A binder to this site on a DsrE/DsrF-like family protein must cover a loop and helix where charged and polar groups sit among small nonpolar patches. Burying polar groups strips away their water, a cost that new partners must repay.

The target sequence: MKKLLTTSVLAVALMSPMMVSASEAVDKVLITLTSSEQQTRGMAMVLGNMMQAKGAKVSVLLCDTAGDMALKGHTSEPLKPKDVTPEQLMQKLISGGAKVDVCALYLPNKGVGTDALLSGIGAAKPPVMAAALIDADTRVFNF

The starting antibody Fv: VH: EVTLKESGPALVKPTQTLTLTCTFSGFSLSAALVRVGWIRQPPGKALEWLANIFAEDYKSYNPSLKNRLTISKDTSKNQVVLTMTNMDPVDTATYYCARETDFKFDVWGQGTMVTVSS VL: DIQMTQSPSSLSASVGDRVTITCLASEDIYDELAWYQQKPGKAPKLLIYAASKLQSGVPSRFSGSGSGTDYTLTISSLQPEDFATYYCQQGWASPTTFGGGTKVEIK

Computed backbone of the complex, before any changes:
Amino acid sequence: MKKLLTTSVLAVALMSPMMVSASEAVDKVLITLTSSEQQTRGMAMVLGNMMQAKGAKVSVLLCDTAGDMALKGHTSEPLKPKDVTPEQLMQKLISGGAKVDVCALYLPNKGVGTDALLSGIGAAKPPVMAAALIDADTRVFNF
Amino acid sequence: EVTLKESGPALVKPTQTLTLTCTFSGFSLSAALVRVGWIRQPPGKALEWLANIFAEDYKSYNPSLKNRLTISKDTSKNQVVLTMTNMDPVDTATYYCARETDFKFDVWGQGTMVTVSS
Amino acid sequence: DIQMTQSPSSLSASVGDRVTITCLASEDIYDELAWYQQKPGKAPKLLIYAASKLQSGVPSRFSGSGSGTDYTLTISSLQPEDFATYYCQQGWASPTTFGGGTKVEIK
């Protein structure tokens, strides 16, 4: 009888510490971005920045033509309402600690080396990315 | 330490072109997602945003003034230049340059007063 | 353009008073609101950003609150150095726009 009551109190105590300690229980997020569309690229970066502002650990994987966003000298049209580009939003996301990489197929099919990438952006290794995609603690969003 | 300083003429005649230079130190336009913006304040009145410039030479202008404004940069000199054409007495104001991070102005120059009169 | 309406345009208060300044946006600005302090002959100084976040080096007696279109700057216990003009600014849409200002004067 007395031992069962002690178990019930422990269960209640465990629930209290788990209630939205967002500062310590930060979700990991992986954004995969393949789209060539300016608004899609922009919205992926807007949401990435907003999730980071809410305490998530954000990573970005740029594939296909979206890898062009990682190139030195790449420019694109600003988006309303703020008149910012997806590339500017990506740089803000990086400055906040996000890891941004291009897909492993990008550089060889683009015909350039890692020296063509913006500082702090690398090429993802397929086994590392596969582990991230199946990781139980990582939410994955595809754009 | 991050600083910005405005320089340019104190007096401009109507119809003339105003050229203002913002010289900054302690940060780089090319090294971060950072803009330099220009804001003016007529005597006793509210602040009005004019333009900004980003490290990749992206520019935005206040639509009400865009036909009169040109913003440019000289990365080698840490300078941003604002040109405003066809000056009028209503353009009399203190002109500030400021560092913009996430659409807020976290560091300001001391400002330069520009008077437009005959 | 997003219009920012501040109220009151001026107020008189004593040292130690709690002061509240309001800022109304003409449309939702999604917490992208900053507050600035300006003393005569000086450049504005950033106090609050993202509606409620205190800029580094700003005293904790300053706080910001609100959401949507309605935002508030509060000075919990007014100090002699707080007599100034205060401006709000929306950073949601280009062009960024400022409120008309609120002058806080000594009673």

Every judgment of binding here, like every structure, comes from computation rather than experiment. Numbering is sequential along each chain. Binder residues are marked heavy or light, and unmarked residues belong to the target.

Heavy F103, in CDR-H3, rests against target K82 and V84. Would heavy F103L be expected to bind less well than the starting design?

Yes, predicted binding is far weaker, and the start remains the current lead. The candidate has no reliable placement on the target, so a need for the broad aromatic ring is only an inference.

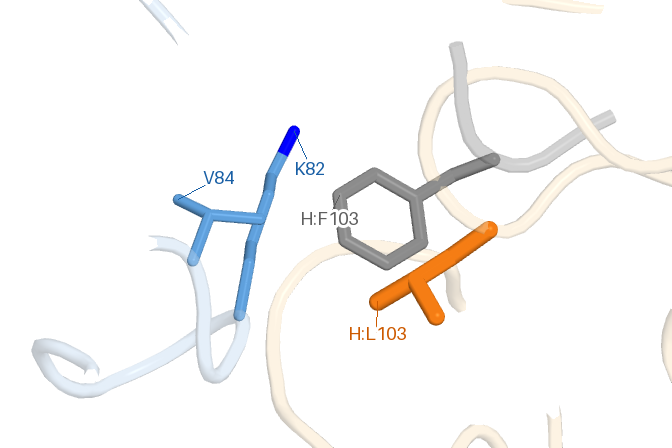
Heavy F103L beside target K82 and V84, with the old side chain gray, the new one orange and the target blue. Dashes in these pictures mark polar contacts in a single prediction; the text goes by what most predictions agree on, which may be fewer bonds.

Heavy F54, in CDR-H2, lies against Q88, while light S94, in CDR-L3, hydrogen-bonds to D83 and, backbone to backbone, to P81. Do heavy F54D and light S94N together improve predicted binding?

Yes, predicted binding improves, and both swaps are kept. Heavy D54 hydrogen-bonds to Q88, light N94 preserves both bonds, and light A93 now touches P81. A polar partner may suit the glutamine, but neither swap can be credited separately.

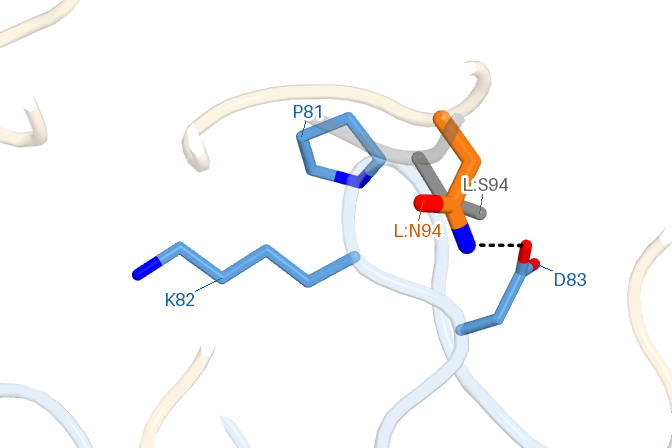
Light S94N beside target P81, K82 and D83.

Heavy Y58, in CDR-H2, hydrogen-bonds to the S76 backbone and touches P78 and T85. What is heavy Y58H likely to do?

It is predicted to enhance binding and joins the current lead. Histidine keeps the bond and the P78 contact but leaves T85. The smaller ring may fit more easily, though the contacts do not explain the gain.

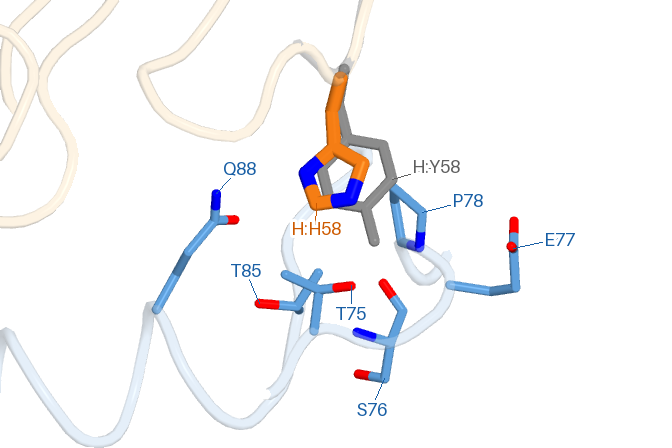
Heavy Y58H near target S76, P78 and T85.

Heavy A32, in CDR-H1, touches Q91 on the target helix. Should heavy A32V be expected to bind less well than the current lead?

No, better binding is expected, and the swap is carried forward. Valine reaches K92 as well as Q91, probably covering more of their hydrocarbon stems.

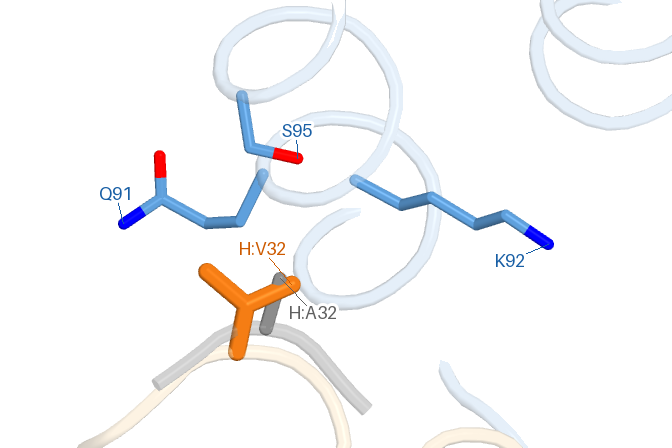
Heavy A32V beside target Q91, K92 and S95.

Light N94 hydrogen-bonds to D83 and the P81 backbone. Does light N94E help the modelled binder stick?

No, predicted binding is far worse, so asparagine stays. The backbone bond survives, but glutamate puts a negative charge against D83, probably replacing a hydrogen bond with repulsion. Heavy R35 also loses its bond to Q88 and gains one to the K82 backbone.

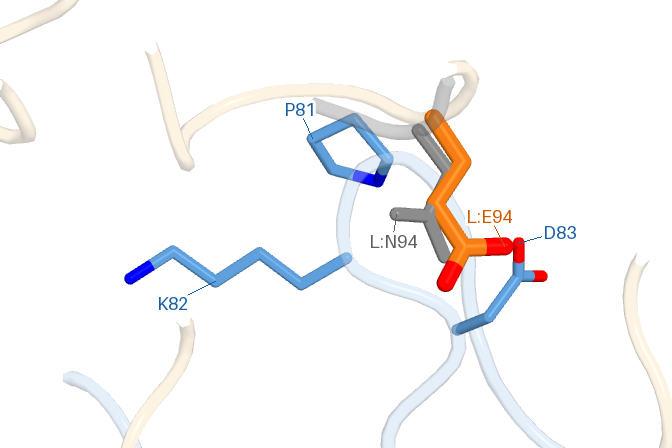
Light N94E beside target P81, K82 and D83.

Heavy S60, in CDR-H2, also hydrogen-bonds to D83. What is the likely effect of heavy S60H?

Predicted binding diminishes, and the swap is dropped. Histidine touches D83 without bonding to it, and heavy R35 loses its bond to Q88. The small hydroxyl seems better placed to meet the carboxylate.

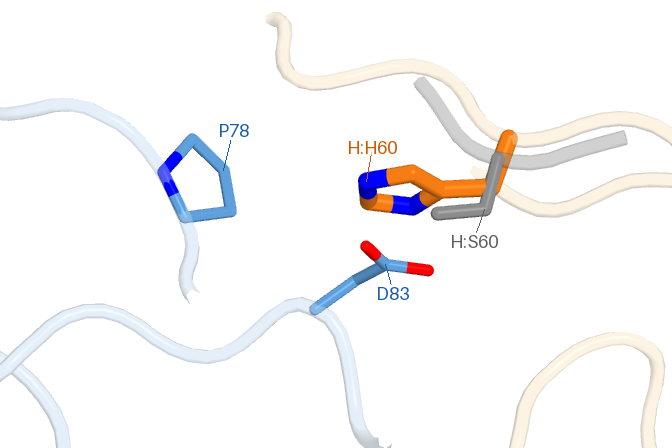
Heavy S60H near target P78 and D83.

Heavy F103 covers K82 and V84, while light E32, in CDR-L1, lies against K82 and forms a salt bridge with it. Would heavy F103R with light E32R be expected to bind less well than the current lead?

Yes, a large loss is predicted, and neither is kept. No dependable bound structure emerges. Two new positive charges near a lysine plausibly repel it, but the blame cannot be divided.

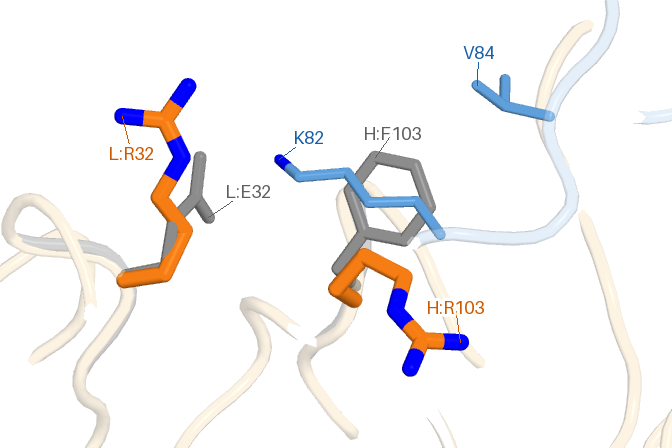
Heavy F103R and light E32R, laid onto the earlier design's pose, with target K82 and V84.

Heavy H58 meets the S76 backbone and P78, and light E32 pairs with K82. Does combining heavy H58Y with light E32R strengthen computed binding?

No, computed binding is far worse, and the current lead stands. Tyrosine regains T85, while light R32 leaves K82 and only grazes M50. Light W92 also loses K82 and heavy E56 loses T75, although heavy E100 and light N94 pick up K82. Tyrosine has already fared worse than histidine, and losing the original salt bridge probably adds to that cost.

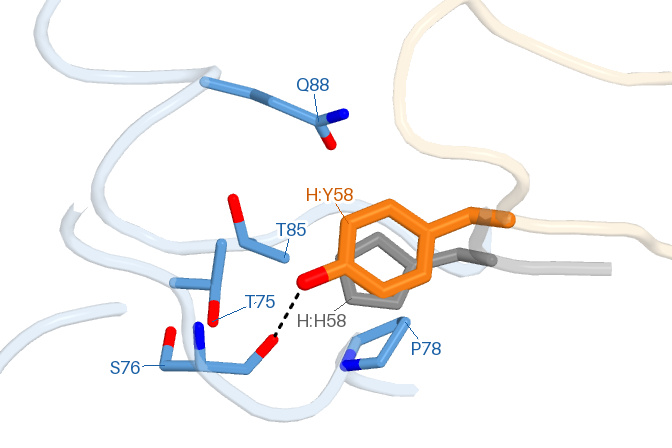
Heavy H58Y near target S76, P78 and T85.

Light N94 offers its amide to D83 and its backbone to P81. What might light N94W do?

It is predicted to diminish binding greatly and is set aside. Tryptophan keeps the backbone bond but merely leans on D83, and the bond from heavy R35 to Q88 disappears. As with glutamate, the result suggests that D83 prefers a compact hydrogen-bond donor.

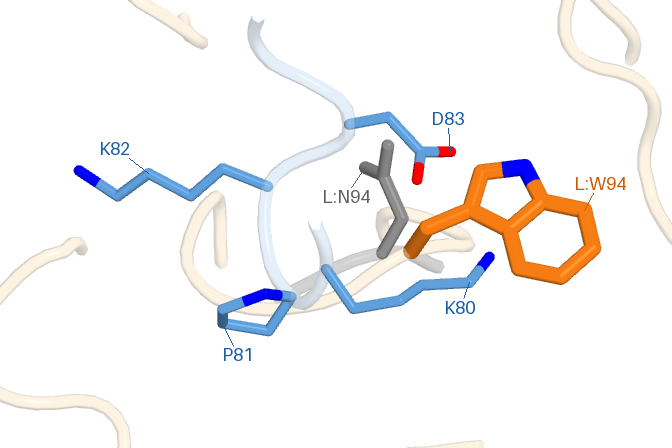
Light N94W beside target K80, P81, K82 and D83.

Heavy L33, in CDR-H1, sits against Q88 and K92. Would one expect the heavy L33Q candidate to bind less well?

Yes, it is expected to bind less well, so leucine stays. Glutamine touches Q91 instead, heavy V32 shifts to E87 and Q88, and heavy R35 loses Q88, although heavy D102 gains a bond to S95. Nonpolar leucine may keep this loop aligned on the helix.

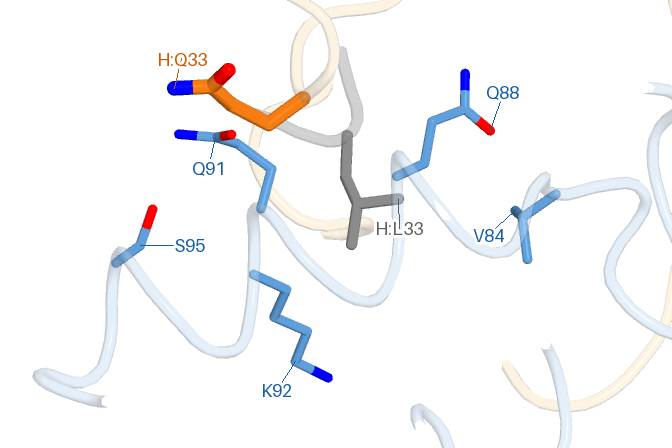
Heavy L33Q near target Q88, Q91, K92 and S95.

The ring of heavy F103 lies on K82 and V84. Does heavy F103Y give a better predicted grip?

No, predicted binding worsens, and phenylalanine is retained. Tyrosine touches the same residues, so the contacts offer no explanation. Its hydroxyl may be costly to bury.

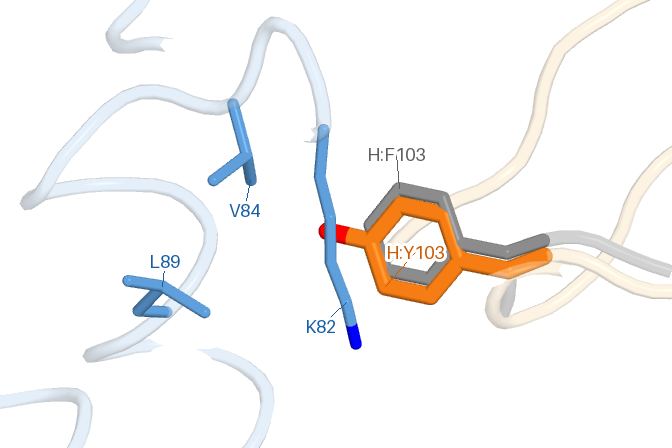
Heavy F103Y beside target K82, V84 and L89.

Heavy L33 spans Q88 and K92. How is heavy L33F likely to affect binding?

A large drop is predicted, leaving the current lead unchanged. Phenylalanine keeps both contacts and adds V84 and L89, but heavy R35 loses its bond to Q88. The extra bulk may disturb its neighbors, so touching more of the target need not help.

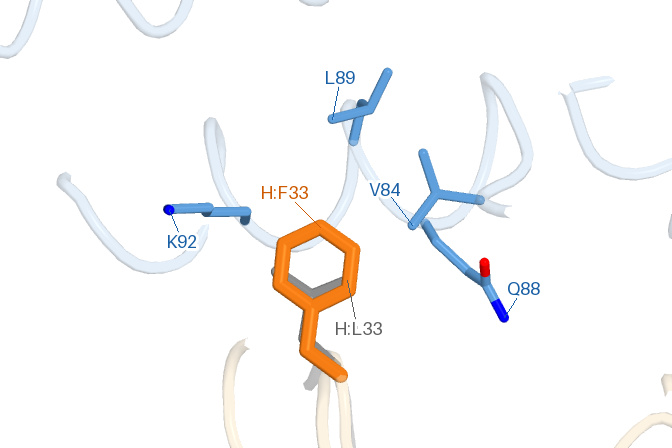
Heavy L33F among target V84, Q88, L89 and K92.

Heavy V32 rests on Q91 and K92. Should heavy V32L be expected to bind less tightly?

Yes, predicted binding is weaker, and valine stays. Leucine reaches the same residues, leaving the loss unexplained, though valine's shorter shape may fit more snugly.

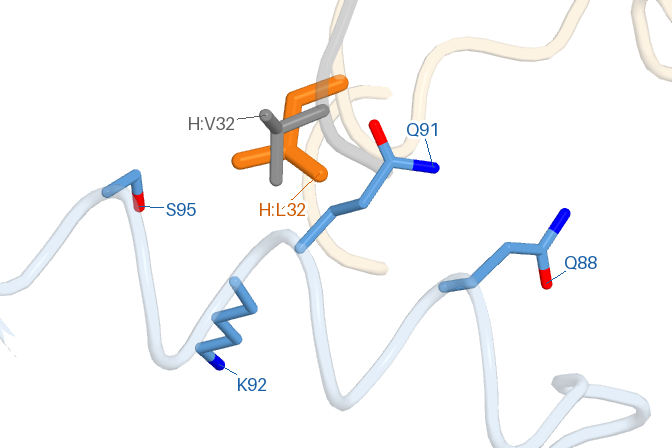
Heavy V32L near target Q88, Q91, K92 and S95.

While heavy V32 touches Q91 and K92, heavy V36, also in CDR-H1, makes no lasting target contact. Do heavy V32A and heavy V36L together improve modelled binding?

No, modelled binding is worse, and both are dropped. Alanine gives up K92, and heavy L36 gains no consistent contact. Undoing the earlier valine gain probably contributes, while the effect of heavy V36L alone is unknown.

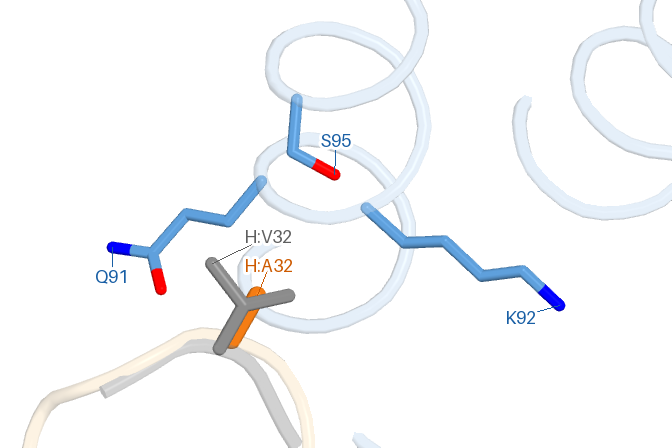
Heavy V32A beside target Q91, K92 and S95.

The best candidate overall carries heavy A32V, heavy F54D, heavy Y58H and light S94N. Its interface is modelled with confidence, and it is predicted to bind far better than the start.

Its sequence: VH: EVTLKESGPALVKPTQTLTLTCTFSGFSLSAVLVRVGWIRQPPGKALEWLANIDAEDHKSYNPSLKNRLTISKDTSKNQVVLTMTNMDPVDTATYYCARETDFKFDVWGQGTMVTVSS VL: DIQMTQSPSSLSASVGDRVTITCLASEDIYDELAWYQQKPGKAPKLLIYAASKLQSGVPSRFSGSGSGTDYTLTISSLQPEDFATYYCQQGWANPTTFGGGTKVEIK

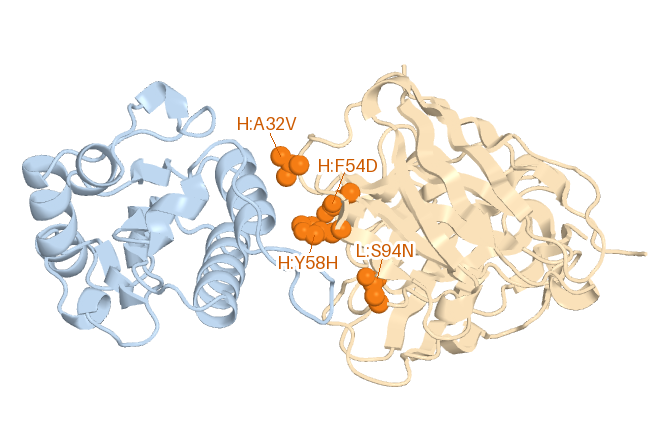
The final complex, with the target pale blue, the binder pale orange and side chains that differ from the start as orange spheres.

Along the target loop, the predictions favor surrounding K82 with the rings of heavy F103 and light W92 and the negative charge of light E32. They favor compact, neutral hydrogen-bond donors for D83, namely heavy S60 and light N94, and heavy H58 over tyrosine beside S76 and P78.

Along the helix, they favor nonpolar side chains of moderate size, heavy V32 and heavy L33, while heavy D102 forms a salt bridge with K92. Heavy D54 and heavy R35 both hydrogen-bond to Q88. Every candidate seen to lose that arginine bond fares worse, though none isolates its role.

The predictions argue against negative charge facing D83, arginines replacing the partners of K82, and leucine or tyrosine in place of heavy F103. They also disfavor extra bulk that gains contact at the expense of a hydrogen bond.